The target is a predicted AAA+ superfamily ATPase from Enterocloster clostridioformis, possibly just one domain of it.

Target sequence: MVRAINWLYHFGIIGFCGKIVELDILDFKPGRRCYFMDLGIANFYMTQAGLDKASINGTLNENYVYINLVKRLDFPQQIAFETPAFATYKNREIDFYVQSLKERTRYAVEVKSGKQSGNTAKKALYDGKADYLLYLKGNTHGGVEGKTITRPIYALERFHF

Starting binder, a 63-residue minibinder: MITREEAREALLLVFEFLPPDNAEKRADQLLDKIFKNEDTISPFDFVKRFRDSIGEFYDKIYQ

Predicted starting complex, target first:
């Protein structure tokens, strides 16, 4: 039986996000999370639920990043895997884990809304499980410090993986 | 054909970003609009009525 959620996917209302278990790219679990393909829908439901602005903005920013990563799977494909994916590491989550298609460079991606420190992504970098840490923030000019890359969220569309 | 329970599973996954009590409330409200008095509906009607309910909400907000 086809799950009803797949019809929402098939008609473009949602997209699926996979899970990379403990940063092992061979352990990719498809369809572990979904996102709206229209941010207005996500914003509507969060507003009706009475969530505070910071929580809404953080969730919308994460959904925006998801949509951008989906575009990077279109021809010509820039990133690996069949869908965008979040990851787990040491029983904690990393917002997205991205591998460039050509160079196979591994990025631990954190979408910062001021709510999280990104400690799990830093640990992944320190342990050699990621090559770069990419912080996507709403209020920044960007920068690079060692293997930590900071960019404003809207600059992701021009970021070269 | 899609049953109400099958659709509820999908809506709870869609609403996982909401607090659990709110997610269940929104899913049940939406199911009532989508299924009305029907026990099952076609996949096409499920998607169409989902979209229609969202459009209805937008119209209320921006009117």

The site is largely hydrophobic, spanning the target's helical stretches from Ala4 to Phe11 and Ile41 to Ala49, with Cys34 and Phe36 on a strand. All structures here are modeled, so every effect on binding is a prediction, not a measurement.

## Mutant 1

The binder's Phe17 rests against the target's Phe36, Tyr45, Met46 and Thr59, while Arg51 hydrogen-bonds to the target's Phe11 backbone. With glutamate in place of Phe17 and tyrosine in place of Arg51, is binding tightened or loosened?

Prediction: Greatly loosened, by the look of it. No reliable complex emerges. Burying a charge among hydrophobic residues is probably costly, though either change could be responsible.

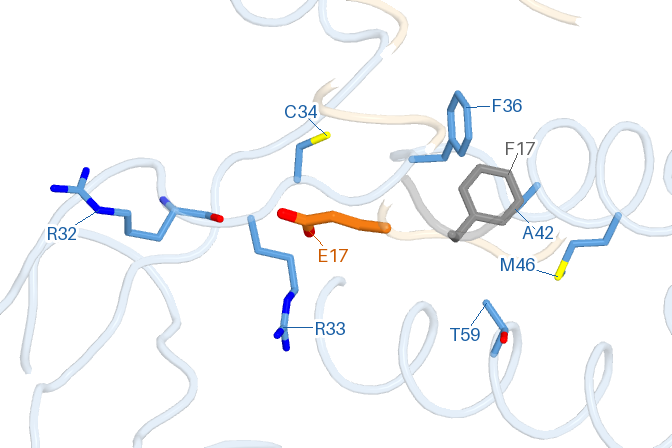
Glutamate in place of Phe17, overlaid on the earlier pose near the target's Phe36 and Met46, with the old side chain gray, the new orange and target residues blue. Each close-up shows one of several predicted models, with close polar atoms joined by dashes; the discussion ignores those that don't recur across predictions.

## Mutant 2

The binder's Pro43, in its third helix, leans on the target's Trp7. Does glycine in place of Pro43 compromise recognition?

Prediction: No, recognition improves, and this becomes the current lead. Gly43 hardly meets Trp7, but the binder's Ile2 now reaches it, and Leu13 and Val14 reach the target's Cys34. Removing the rigid ring may let the binder settle differently.

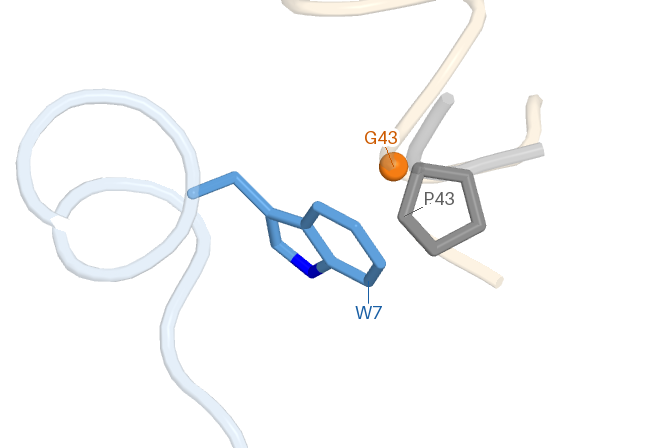
Glycine in place of Pro43, beside the target's Trp7.

## Mutant 3

The binder's Ala10 sits against the target's Ala4 and Ile5, and Pro19 against its Leu51. Any binding benefit from phenylalanine in place of Ala10 and leucine in place of Pro19?

Prediction: None. The pair is a severe liability, leaving the binder's placement uncertain. Phenylalanine may not fit alanine's space, or the loop may need proline's stiffness.

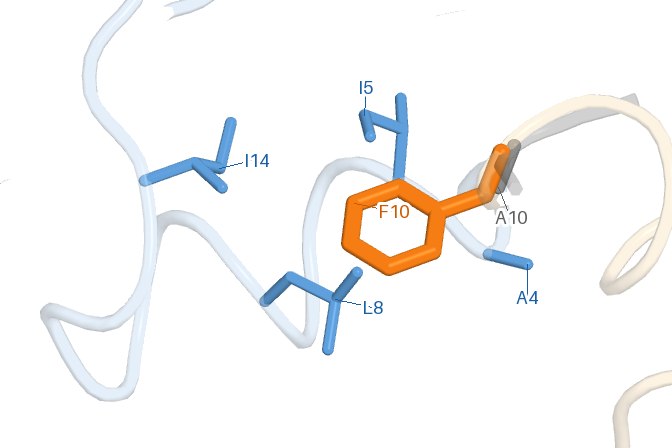
Phenylalanine in place of Ala10, overlaid on the earlier pose near the target's Ala4 and Ile5.

## Mutant 4

The binder's Glu6 grazes the target's Met1 and Ala4, and Ile54 contacts its Ile41. Are tyrosine in place of Glu6 and valine in place of Ile54 favourable for binding?

Prediction: No, unfavourable. Tyr6 lies against the target's Met1 and Val54 meets Ile41 and Tyr45, while the binder's Val14 leaves Cys34. These contacts do not clearly explain the setback.

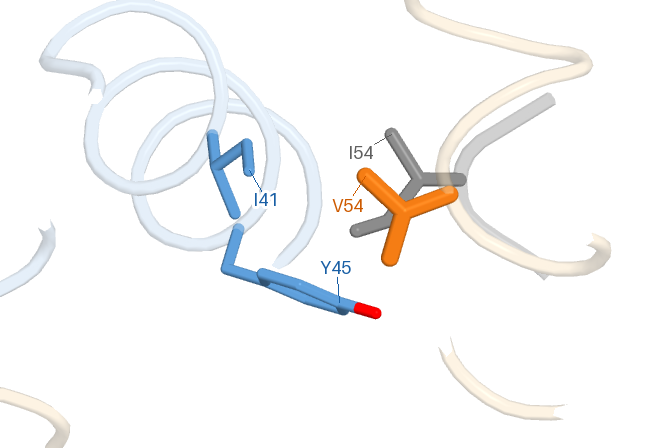
Valine in place of Ile54, with the target's Ile41 and Tyr45.

## Mutant 5

The binder's Ala7 brushes the target's Ala4, and the binder's Phe44 lies against the target's Trp7 and Phe11. What is the effect on binding of arginine in place of Ala7 and tyrosine in place of Phe44?

Prediction: Negative. Arg7 stays marginal, Tyr44 only skims the two rings, and the binder's Leu13 and Val14 lose the target's Cys34. Looser hydrophobic packing may be the cost.

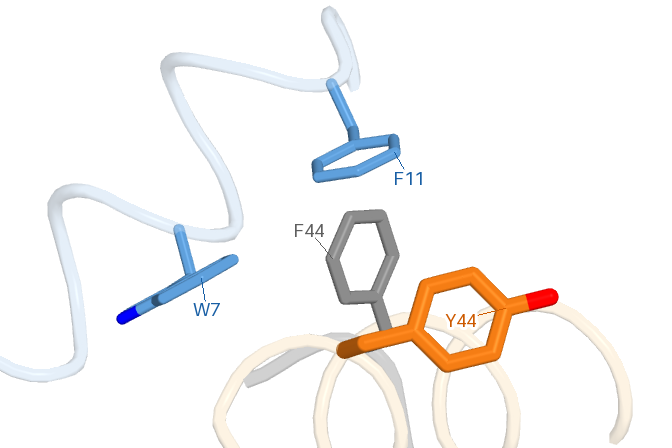
Tyrosine in place of the binder's Phe44, near the target's Trp7 and Phe11.

## Mutant 6

Ile61, late in the binder's third helix, makes no consistent target contact. Does histidine in place of Ile61 strengthen the binder's hold?

Prediction: No, binding stays roughly where it was. His61 and the binder's Tyr58 both gain contact with the target's Phe44, apparently too peripheral to matter much. The current lead keeps isoleucine.

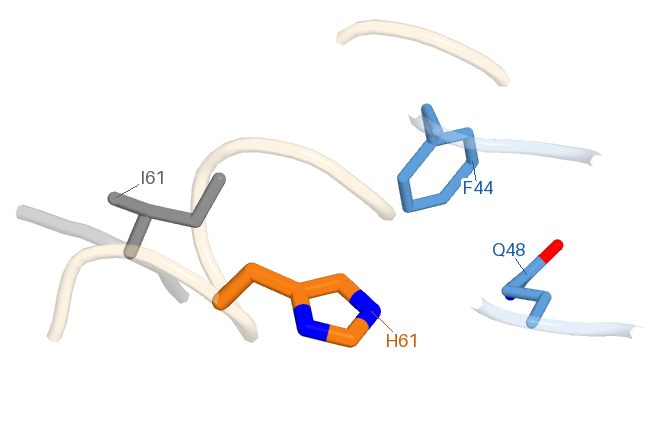
Histidine in place of Ile61, near the target's Phe44 and Gln48.

## Mutant 7

In the current lead, Glu9 has no lasting target contact, and Leu18 touches the target's Met46. With tyrosine in place of Glu9 and phenylalanine in place of Leu18, is binding tightened or loosened?

Prediction: Sharply loosened, it seems, with no dependable bound arrangement. A ring at 18 may crowd the loop, or Glu9's charge may matter, since it pairs with the target's Arg3 in the starting design.

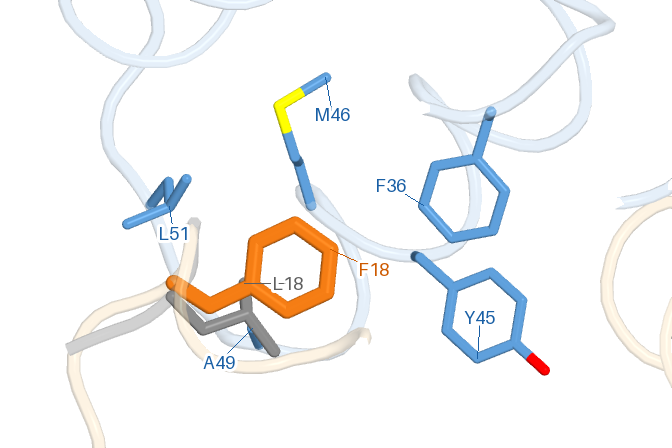
Phenylalanine in place of Leu18, near the target's Tyr45, Met46 and Ala49.

## Mutant 8

The binder's Ile54 rests on the target's Ile41. Does methionine in place of Ile54 compromise recognition?

Prediction: No, recognition is essentially unaffected, and the current lead stands. Met54 keeps Ile41 and adds the target's Tyr45. The binder's Asn22 gains a hydrogen bond to the target's Ala49 backbone, while Val14 loses Cys34, so gains and losses may cancel.

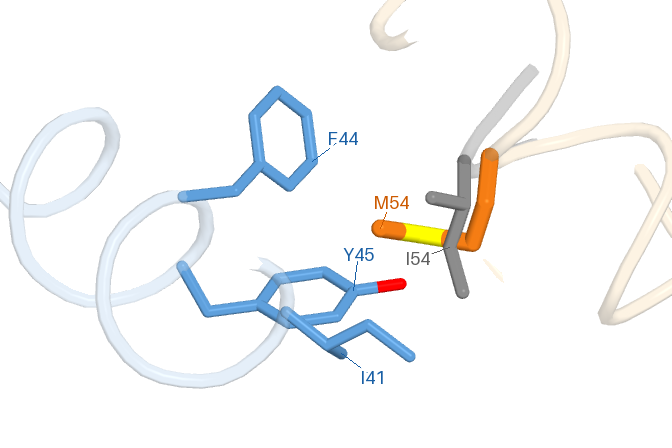
Methionine in place of Ile54, with the target's Ile41, Phe44 and Tyr45.

## Mutant 9

The binder's Val47 nestles against the target's Trp7 and Phe11. Any binding benefit from tryptophan in place of Val47?

Prediction: None. It is a major liability, and the binder finds no convincing position. This lone change takes the blame, most likely because the indole is too large for the space beside those rings.

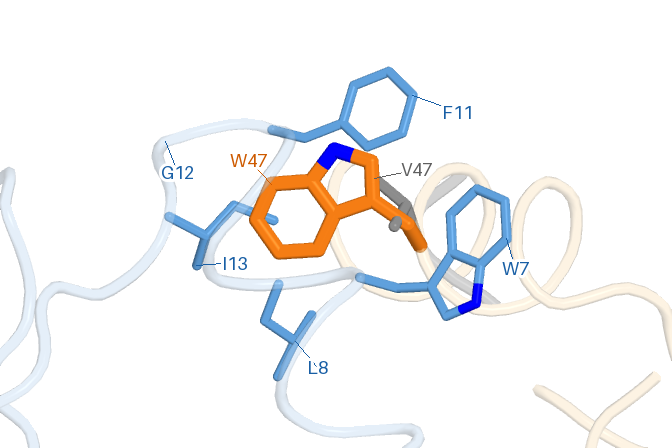
Tryptophan in place of Val47, overlaid on the earlier pose near the target's Trp7 and Phe11.

## Mutant 10

The binder's Phe17 contacts the target's Phe36, Met46 and Thr59, while Arg51 touches Phe11 and hydrogen-bonds to its backbone. Are methionine in place of Phe17 and serine in place of Arg51 favourable?

Prediction: No, strongly unfavourable. Met17 shifts to the target's Cys34, Tyr35 and Phe36, and Ser51 merely brushes Ile13. The binder's Asn22 and Arg26 also lose contacts. Giving up the ring, the hydrogen bond or both may unseat the binder.

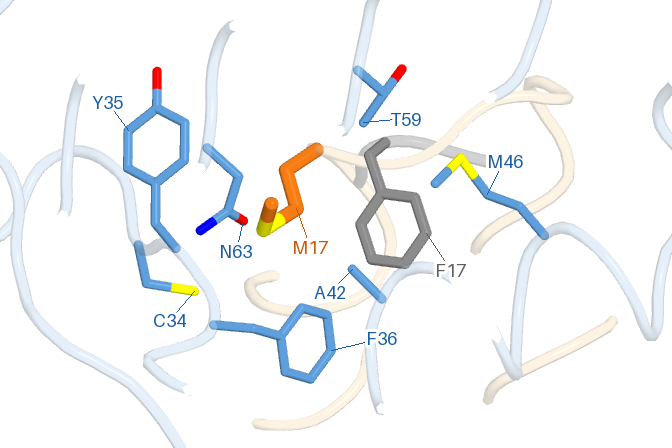
Methionine in place of Phe17, with the target's Cys34, Tyr35, Phe36 and Met46.

## Mutant 11

The binder's Phe17 sits among the target's Phe36, Met46 and Thr59, and Val47 against its Trp7 and Phe11. What is the effect of tyrosine in place of Phe17 and alanine in place of Val47?

Prediction: Positive, and both changes enter the current lead. Tyr17 keeps those neighbours and adds the target's Ala42, hydrogen-bonding to its backbone. Ala47 still meets both rings, and the binder's Lys48 now reaches Phe11. The new hydroxyl and a closer approach could each contribute.

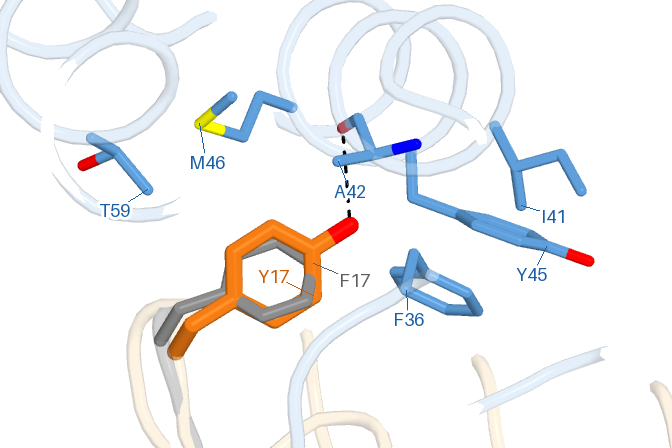
Tyrosine in place of Phe17, with the target's Phe36, Ala42, Met46 and Thr59.

## Mutant 12

The binder's Glu6 skims the target's Ala4, and Ile54 touches its Ile41. Do glutamine in place of Glu6 and methionine in place of Ile54 strengthen the hold?

Prediction: No, binding gets weaker. Gln6 remains marginal and Met54 adds the target's Tyr45. The binder's Tyr17 abandons the target's Phe36 and Ala42 for hydrogen bonds to Arg33 and Glu62, apparently a poor trade.

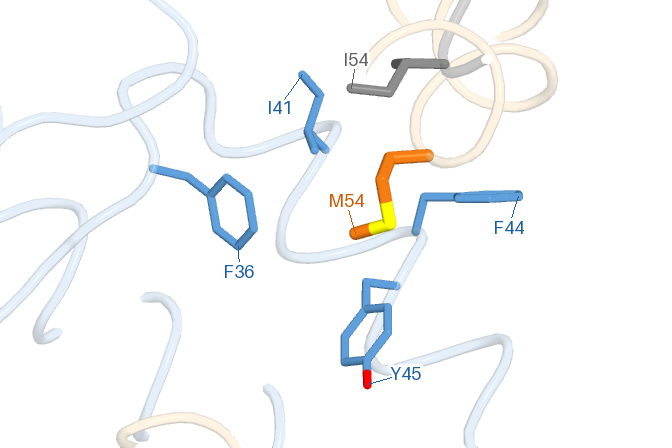
Methionine in place of Ile54, near the target's Phe36, Ile41 and Tyr45.

## Mutant 13

The binder's Ile54 and Phe57 contact the target's Ile41 and Phe44, respectively. With methionine in place of both Ile54 and Phe57, is binding tightened or loosened?

Prediction: Much loosened, by all appearances. Met57 retains the target's Phe44, and Met54 spreads across Ile41, Phe44 and Tyr45. However, the binder's Tyr17 loses Ala42 and Leu18 loses Met46, suggesting that the changes disturb the loop's seating.

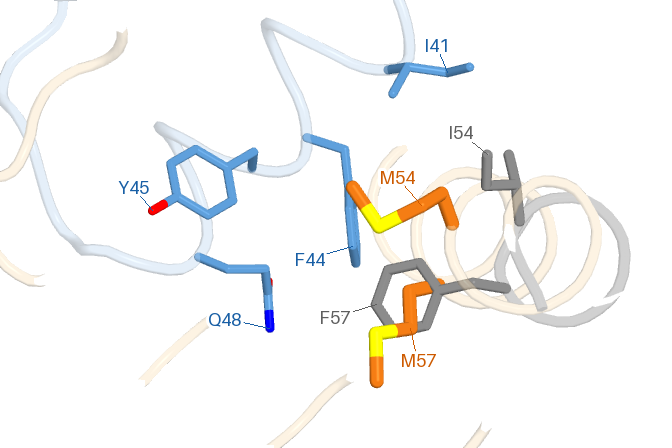
Methionines in place of Ile54 and Phe57, with the target's Ile41, Phe44 and Tyr45.

## Mutant 14

The binder's Phe44 touches the target's Phe11, and Ile54 its Ile41. Do glutamate in place of Phe44 and methionine in place of Ile54 compromise recognition?

Prediction: Yes, badly. Glu44 still meets Phe11 and Met54 adds the target's Phe44, but the binder's Tyr17 again loses packing against Ala42. Although harmless alone earlier, Met54 may sit poorly in the current lead.

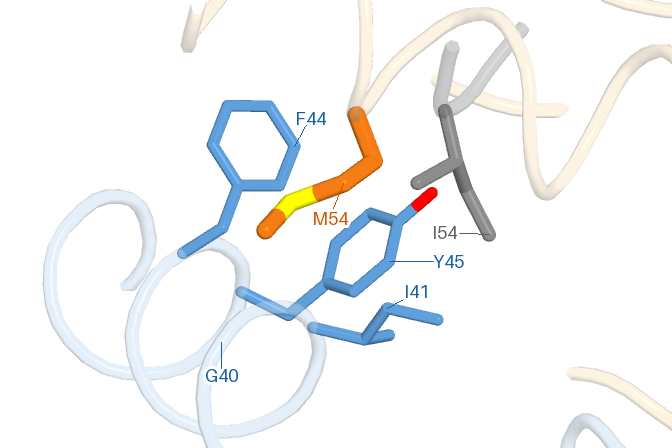
Methionine in place of Ile54, near the target's Gly40, Ile41 and Phe44.

## Mutant 15

The binder's Phe44 meets the target's Phe11, and the binder's Phe57 meets the target's Phe44. Any benefit from glutamate in place of Phe44 and methionine in place of Phe57?

Prediction: None. They are a liability. Both contacts survive and Met57 adds the target's Ile41, so the contacts offer little explanation. Methionine may substitute poorly for ring-to-ring packing.

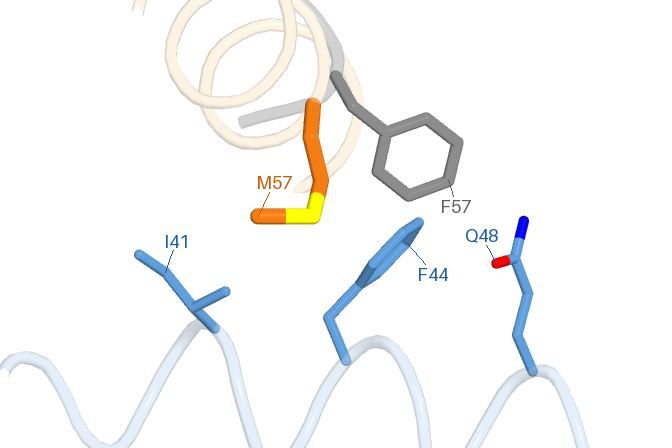
Methionine in place of Phe57, with the target's Ile41 and Phe44.

## Mutant 16

The binder's Leu11 only grazes the target's Leu8, while Phe57 rests on the target's Phe44. Are glutamine in place of Leu11 and leucine in place of Phe57 favourable?

Prediction: No, highly unfavourable, with no trustworthy docking. Leu11 may support the binder's own fold, and position 57 again loses its ring. The two effects cannot be separated.

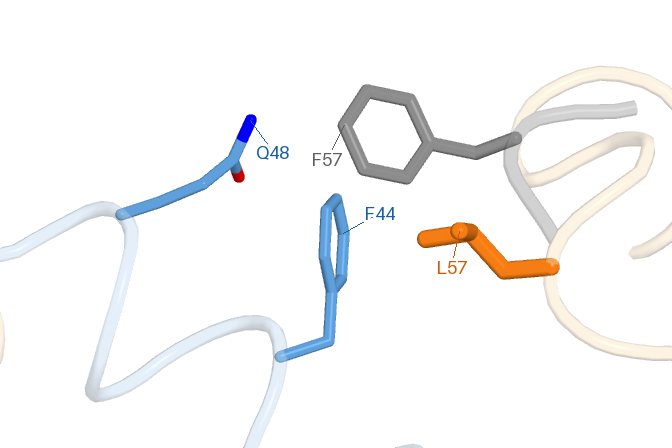
Leucine in place of Phe57, overlaid on the earlier pose near the target's Phe44 and Gln48.

## Mutant 17

The binder's Met1 brushes the target's Arg3, and Ala10 fits against its Ala4 and Ile5. What is the effect of glutamine in place of Met1 and valine in place of Ala10?

Prediction: Strongly negative, and the complex becomes uncertain. Both mutants that enlarge Ala10 fare poorly, suggesting a tight space, though neither tests it alone.

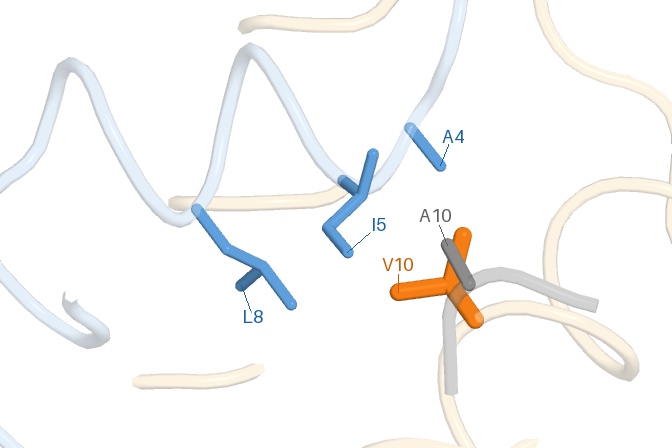
Valine in place of Ala10, near the target's Ala4, Ile5 and Leu8.

## Mutant 18

Leu30, in the binder's second helix, hardly reaches the target's Tyr45, and the binder's Phe44 contacts the target's Phe11. Do histidine in place of Leu30 and glutamate in place of Phe44 strengthen the hold?

Prediction: Yes, binding strengthens, and both changes join the current lead. His30 hydrogen-bonds to Tyr45, Glu44 keeps Phe11, and the binder's Phe15, Tyr58 and Ile61 gain packing, although Tyr58 loses its hydrogen bonds to the target's backbone. Since Glu44 also appears in weaker mutants, His30 is the likelier contributor, but it is untested alone.

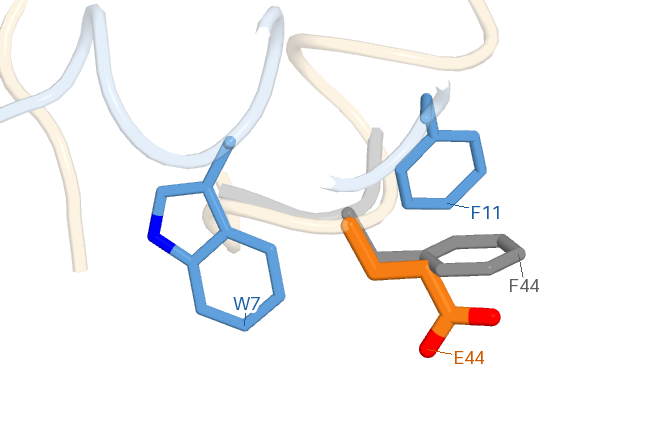
Glutamate in place of the binder's Phe44, with the target's Trp7 and Phe11.

## Mutant 19

The binder's Glu44 touches the target's Phe11, and Tyr58 touches the target's Phe44. With tryptophan in place of Glu44 and phenylalanine in place of Tyr58, is binding tightened or loosened?

Prediction: Seemingly neither, so the current lead stays. Both new residues keep the same partners. Position 44 appears tolerant, and Tyr58's hydroxyl may now be dispensable.

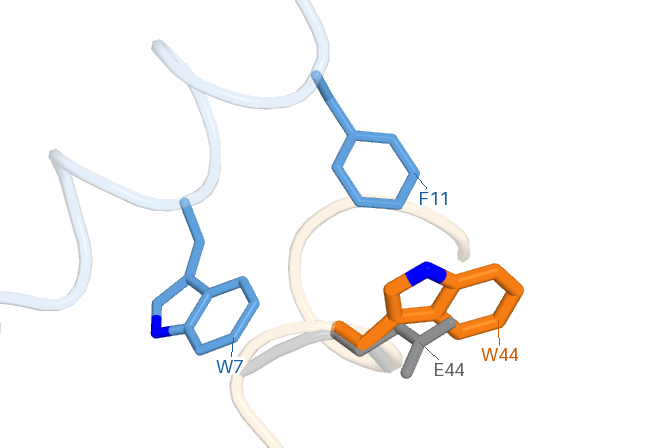
Tryptophan in place of Glu44, beside the target's Trp7 and Phe11.

## What the target wants

The best design overall is mutant 18, carrying Tyr17, His30, Gly43, Glu44 and Ala47. Its interface is confidently modeled, and it is predicted to bind far better than the starting binder.

Final sequence: MITREEAREALLLVFEYLPPDNAEKRADQHLDKIFKNEDTISGEDFAKRFRDSIGEFYDKIYQ

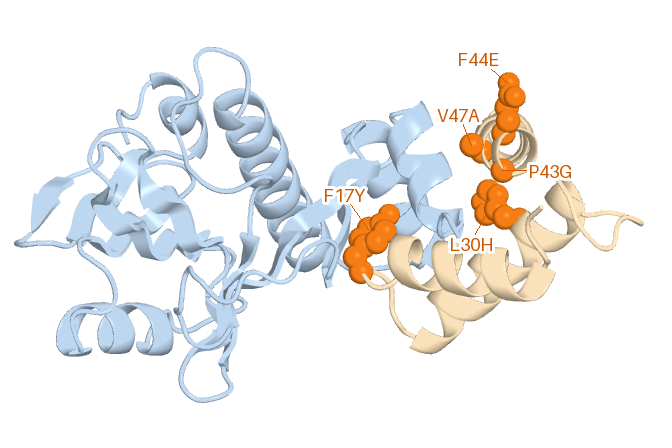
The final complex, with the target pale blue, the binder pale orange and side chains that differ from the start as orange spheres.

The predictions favour a close hydrophobic fit with a few well-placed hydrogen bonds. The binder's position 17 suits an aromatic ring among the target's Phe36, Met46 and Thr59, preferably tyrosine reaching the Ala42 backbone. Histidine at 30 offers a polar partner for the target's Tyr45. Small residues suit binder position 10, facing the target's Ala4 and Ile5, and positions 43 and 47, near its Trp7.

The binder's Val14, Phe15, Leu18, Phe46 and Phe50 supply further hydrophobic packing, with Ile54 against the target's Ile41 and Phe57 against the target's Phe44. Binder positions 44 and 61 appear more forgiving.

The predictions argue against bulk at 10 or 47, losing the ring at 17 or 57, and methionine at 54 alongside Tyr17. Apart from tryptophan at 47, these warnings come from paired changes and remain inferences. Extra contacts alone do not promise better predicted binding, especially when they accompany the displacement of Tyr17.